# Reading a nanobody interface through its mutations

The starting design is a nanobody that sets all three binding loops, CDR1 to CDR3, against a carboxypeptidase regulatory-like domain-containing protein from a Methylobacteriaceae bacterium.

Target: MSNLNAGKIALAVAAAATMFASLNAPAKAQNLPLVGVWTESVHDAQGKPFAVIVDEFRADGMIHVRMMVTNGITDYVGRYEVASASTITVRFDDYGPKQNCVAVCLPIPPVVPMGVVQTMNVQFPNDYTMVINGEEFHRQM

Starting nanobody: EVQLVESGGGLVQAGESLRLSCAASGSISNAIAVGWYRQPPGKQREGVAAINFQDIKSYAESVKGRFAISKANAKNTVYLQMNSLRPEDTAVYYCKVHYLGNHYWGQGTQVTVSS

In silico complex, binder last:
Amino acid sequence: MSNLNAGKIALAVAAAATMFASLNAPAKAQNLPLVGVWTESVHDAQGKPFAVIVDEFRADGMIHVRMMVTNGITDYVGRYEVASASTITVRFDDYGPKQNCVAVCLPIPPVVPMGVVQTMNVQFPNDYTMVINGEEFHRQM
Amino acid sequence: EVQLVESGGGLVQAGESLRLSCAASGSISNAIAVGWYRQPPGKQREGVAAINFQDIKSYAESVKGRFAISKANAKNTVYLQMNSLRPEDTAVYYCKVHYLGNHYWGQGTQVTVSS
């Protein structure tokens, strides 16, 4: 007897759920407006750029982050994926430079773990602003 | 998530020194920058000192030559040595750690400099 009501509803719901699943498919790829070049500037106490972070998200799933300070540039490369409407995953696979050479060469450790998948929250308040985990980035150019 | 705990604040007389510490619950060797900010009474929070991952340091003009920032990556700790303190250095001092894609603030430590 419980099977009768569940079966009839399930069959109708299953047919509608099949059509419903086709109609309600979550946004694959999560059409986030990530692709492009984004910049965050960290300013010192005098309002001058202290560090500049440039994120490039490519359509092929590559990410390149360049960090620029007064006397140096560090680059990180890896891959990203859209995980939901408000999250991405990022894995950095390489970075440079790996050493600083003055009189001798000393290693420079990475500022993020290499090869580790990290989940980041993303929001797009407007077409020119991206917020990653509370850090505001502005679309370049 | 990284938690930051400042310590070393207190009440001192003008001309004296204090050393602030900021202990992080996570690695600071991974930080793009770490820094100290302060909020004087009735004013907005302002930058005091910062050090980036390449050990480039920046200071507010009002503290140059008196304050020194340093970090001990092995201890996940950032320091602010404050010498020749003045009454206008009175503020709540905050540390901030800026990672790639996020940042964290401490809850602050009070520094009061009496004349």

Numbering is sequential along each chain, not by an antibody scheme. CDR1 meets the target's Ile53, Met67 and Val111, while CDR2 lies across its Phe50 and Val69. In CDR3, Leu100 sits among nonpolar side chains, and His98 and His103 hydrogen-bond to the target's Glu40 and Glu135, respectively.

Every structure and outcome here comes from computer prediction, not from an assay. Each variant is built on the incumbent, the best design so far, and compared with it.

## 1. Position 52

What happens when CDR2's asparagine 52 is changed to lysine?

Result: The variant ranks far lower, with no reliable pose. Asn52 rests against the target's Phe50, where a long, charged side chain may be hard to accommodate.

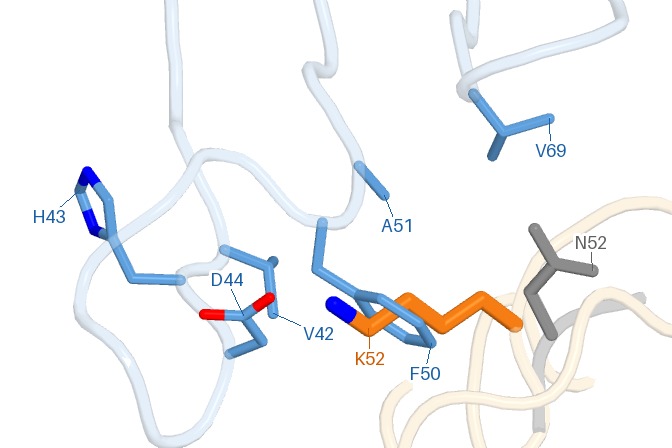
Asparagine 52 to lysine, overlaid on the incumbent's pose near the target's Asp44 and Phe50, with the old side chain gray, the new orange and target residues blue. Dashes in these pictures mark polar contacts in a single prediction; a bond that most other predictions lack is treated as absent in the text.

## 2. Position 100

How does leucine 100 to lysine fare in CDR3?

Result: It comes out far behind in the prediction, and its placement is uncertain. Leu100 nestles among the target's Ile53, Val65, Phe92 and Val112, so lysine probably buries a charge without a partner.

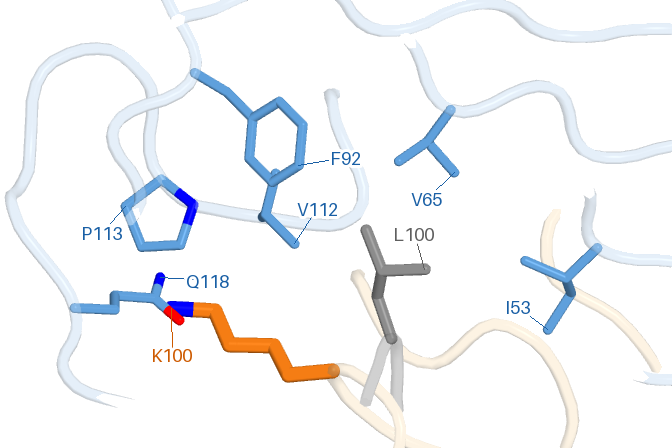
Leucine 100 to lysine, overlaid on the incumbent's pose near the target's Ile53, Val65 and Phe92.

## 3. Position 31

What follows from alanine 31 to arginine in CDR1?

Result: This mutation is far inferior by the score and yields no dependable complex. Ala31 only grazes the target's Val111, but that nonpolar loop may leave little room for a bulky cation.

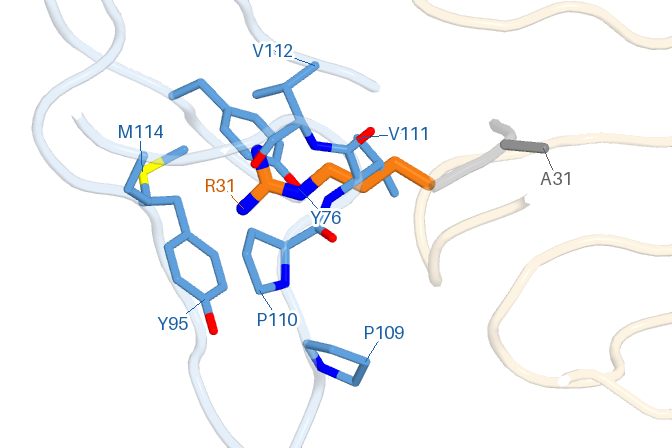
Alanine 31 to arginine, overlaid on the incumbent's pose near the target's Pro110 and Val111.

## 4. Position 58

What does serine 58 to valine do in CDR2?

Result: The variant ranks far lower, without a trustworthy pose. Ser58 touches the target's Asp44 and Phe50, and a small hydroxyl plausibly suits the acidic neighbor better than a branched hydrocarbon does.

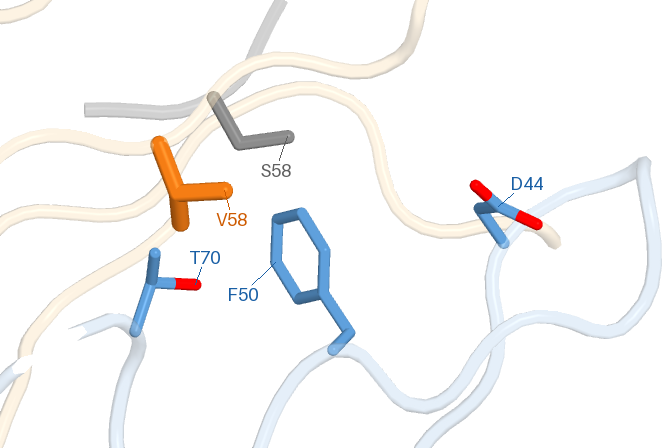
Serine 58 to valine, with the target's Asp44 and Phe50.

## 5. Position 30

Where does CDR1's asparagine 30 to tyrosine rank?

Result: It ranks higher and becomes the incumbent. Asparagine reaches only the target's Val111, whereas tyrosine covers Val111, Val112 and Pro113. Aromatic rings pack well on proline, which may outweigh two losses: the binder's Phe53 leaves the target's Met67, and His103 loses its backbone hydrogen bond to the target's Glu135.

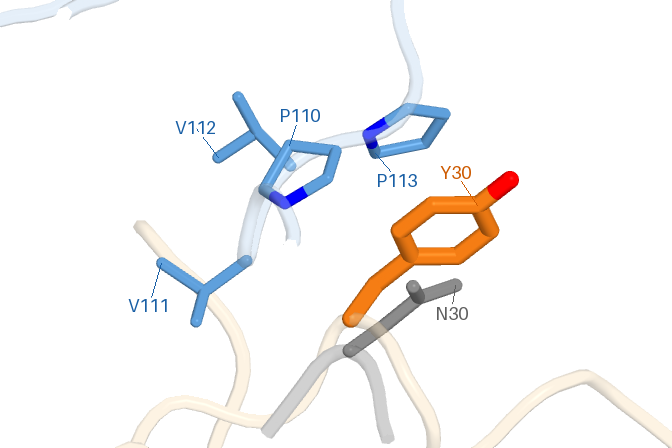
Asparagine 30 to tyrosine, with the target's Val111, Val112 and Pro113.

## 6. Position 30

And tyrosine 30 to methionine?

Result: Methionine comes out far behind in the prediction, with no convincing pose. A flexible chain may cover the target's Val111 to Pro113 less well than a ring, though the contacts do not explain so large a drop.

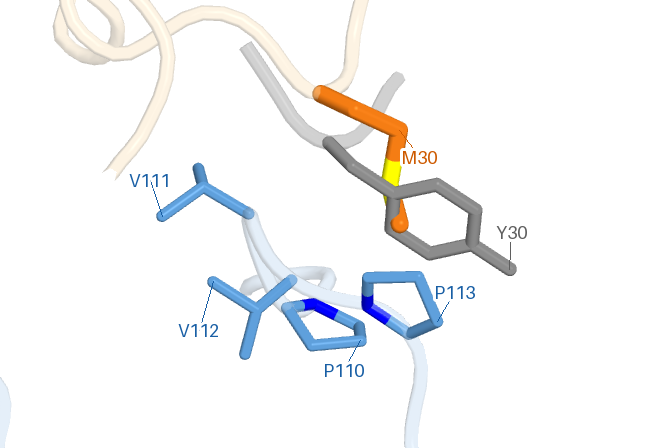
Tyrosine 30 to methionine, with the target's Pro110 to Pro113.

## 7. Position 102

What comes of asparagine 102 to glycine in CDR3?

Result: The variant is superior by the score and takes over as incumbent. Asparagine lies against the target's Asn133, while glycine merely brushes Ile132, Asn133 and Glu135. The binder's Phe53 also regains the target's Met67. Removing the side chain may relieve crowding or let the loop bend more comfortably.

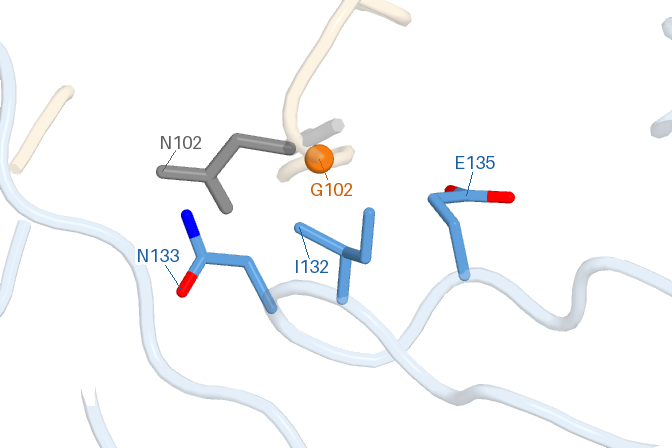
Asparagine 102 to glycine, with the target's Ile132, Asn133 and Glu135.

## 8. Position 102

How about glycine 102 to aspartate?

Result: It ranks far lower and cannot be placed reliably. Aspartate restores bulk and brings a negative charge near the target's Glu135, so repulsion is a likely contributor.

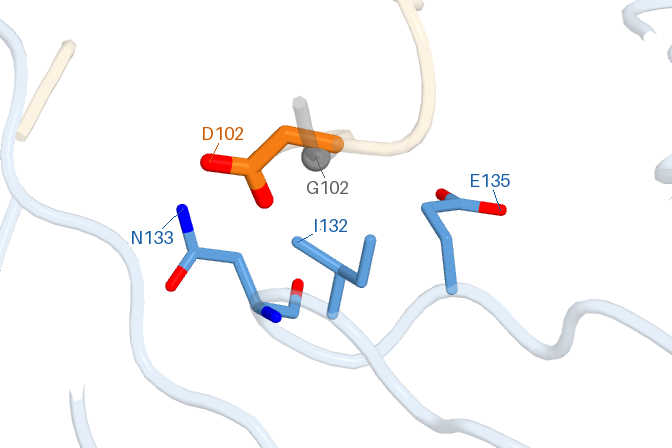
Glycine 102 to aspartate, overlaid on the incumbent's pose near the target's Ile132, Asn133 and Glu135.

## 9. Position 53

What is the effect of phenylalanine 53 to leucine in CDR2?

Result: The two designs rank about level, so phenylalanine stays. Its ring spans the target's Met67, Val69 and Val111, while leucine keeps only Met67. The binder's Leu100 picks up Val111, perhaps compensating.

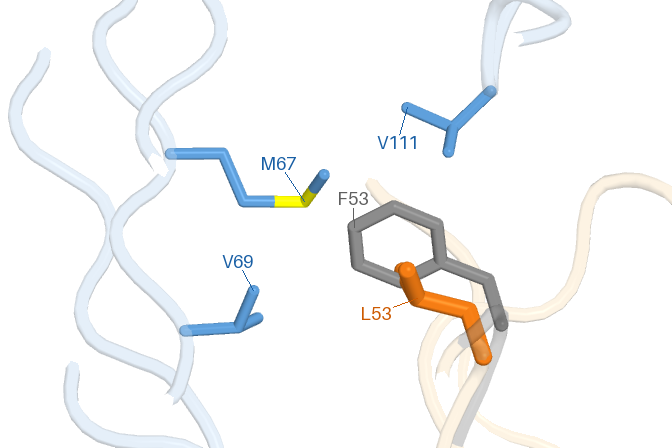
Phenylalanine 53 to leucine, with the target's Met67, Val69 and Val111.

## 10. Position 30

Where does tyrosine 30 to alanine land?

Result: Alanine is inferior by the score. Tyrosine now covers the target's Pro110 through Pro113, but the methyl group reaches only Val111, suggesting that the ring's breadth matters.

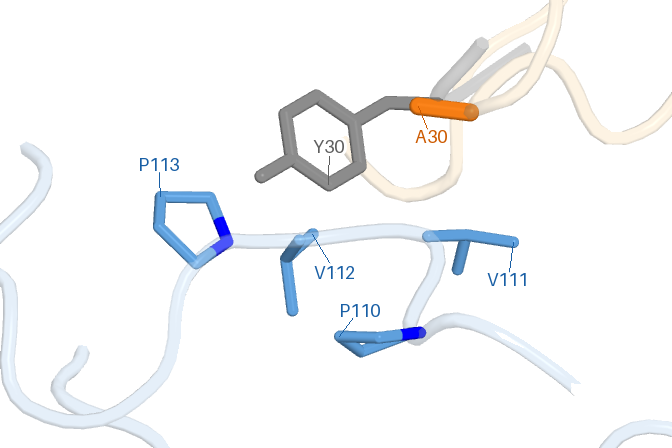
Tyrosine 30 to alanine, with the target's Pro110 to Pro113.

## 11. Positions 50 and 53

What if CDR2 takes both alanine 50 to valine and phenylalanine 53 to leucine?

Result: The pair comes out far behind in the prediction, with no credible pose. Since the leucine alone makes little difference, suspicion falls on valine or the combination. The binder's Ala50 sits against the target's Phe50, where extra bulk may not fit.

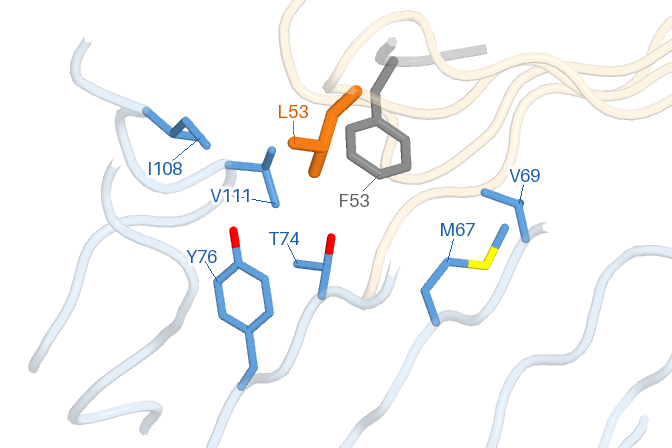
Phenylalanine 53 to leucine, one of the two mutations, with the target's Met67, Val69 and Val111.

## 12. Position 56

How does isoleucine 56 to valine compare in CDR2?

Result: It is roughly even by the score, and the incumbent stands. Both side chains touch the target's Phe50, so isoleucine's extra carbon appears dispensable.

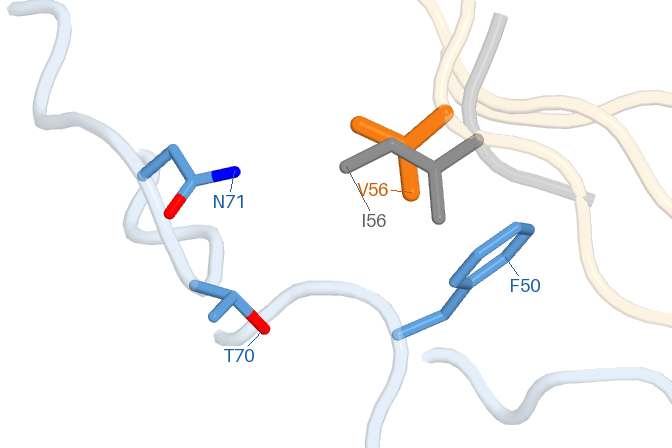
Isoleucine 56 to valine, with the target's Phe50, Thr70 and Asn71.

## 13. Positions 52 and 101

What happens with asparagine 52 to threonine in CDR2 plus glycine 101 to leucine in CDR3?

Result: This variant ranks far higher and becomes the incumbent. Threonine keeps the contact with the target's Phe50. Gly101's backbone hydrogen bond to the target's Asn133 gives way to leucine packing among its Phe92, Met120, Ile132 and Phe137. Filling that hydrophobic patch is an attractive explanation, but neither mutation is tested alone.

Elsewhere, the binder's Ile32, Ala50 and Leu100 gain the target's Val42, Ala45 and Tyr76, respectively. Ala50 and Ser58 leave the target's Phe50, and Ser58 loses a hydrogen bond to its Asp44.

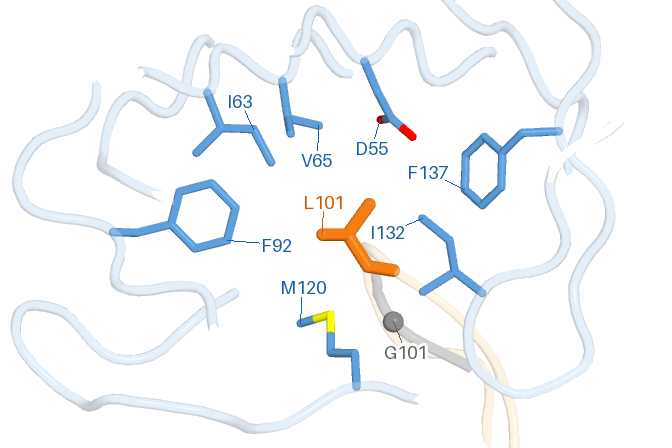
Glycine 101 to leucine, one of the two mutations, with the target's Phe92, Met120, Ile132 and Phe137.

## 14. Position 32

What does isoleucine 32 to threonine do in CDR1?

Result: It comes out behind in the prediction. Isoleucine bridges the target's Val42 and Val111, whereas the smaller, more polar threonine keeps only Val111, probably weakening the packing. The binder's His98 also stops packing against the target's Glu135.

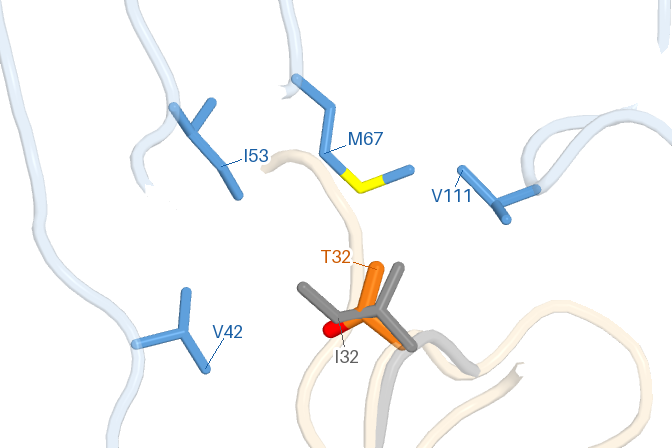
Isoleucine 32 to threonine, with the target's Val42, Ile53, Met67 and Val111.

## 15. Positions 53 and 100

How do phenylalanine 53 to tyrosine in CDR2 and leucine 100 to isoleucine in CDR3 fare together?

Result: They are far inferior by the score, and the pose shifts. Tyrosine abandons the target's Met67 and Val69, keeps Val111, touches Ile108 and hydrogen-bonds to Pro109's backbone. Isoleucine loses the target's Ile53 and Met67 while gaining Phe92. The added hydroxyl, the altered branching or both could be responsible.

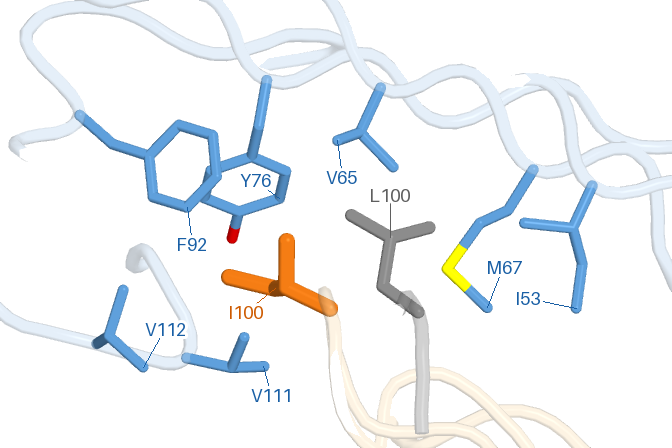
Leucine 100 to isoleucine, one of the two mutations, with the target's Ile53, Val65, Met67 and Phe92.

## What this target wants

The best design is variant 13, which carries Tyr30, Thr52, Leu101 and Gly102. It ranks far higher than the start, with a confidently predicted interface.

Final nanobody: EVQLVESGGGLVQAGESLRLSCAASGSISYAIAVGWYRQPPGKQREGVAAITFQDIKSYAESVKGRFAISKANAKNTVYLQMNSLRPEDTAVYYCKVHYLLGHYWGQGTQVTVSS

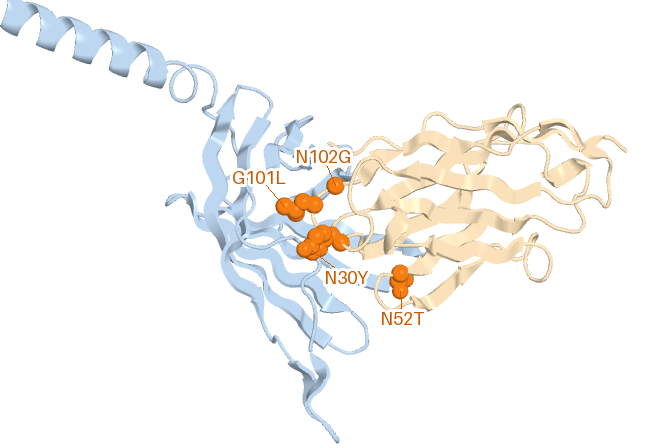
The final complex, with the target pale blue, the binder pale orange and side chains that differ from the start as orange spheres.

The predictions favor a hydrophobic center: leucine at binder position 100 against the target's Ile53, Val65 and Met67, and probably leucine at 101 reaching its Phe92 and Phe137. They also favor tyrosine at 30 across the target's Val111 to Pro113, isoleucine at 32 between its Val42 and Val111, and glycine at 102. Position 53 accepts phenylalanine or leucine, and 56 isoleucine or valine.

Around this center, the binder's His98, His103 and Tyr104 hydrogen-bond to the target's Glu40 and Asn133 to Glu135, while Ser58 and Tyr59 bond to its Ala45 and Gln46. Of these binder residues, only Ser58 is tested by mutation.

The predictions disfavor long cations at binder positions 31, 52 and 100, aspartate at 102, methionine at 30, valine at 58 and probably 50, and Tyr53 combined with Ile100. Whether any of these designs really binds remains unknown.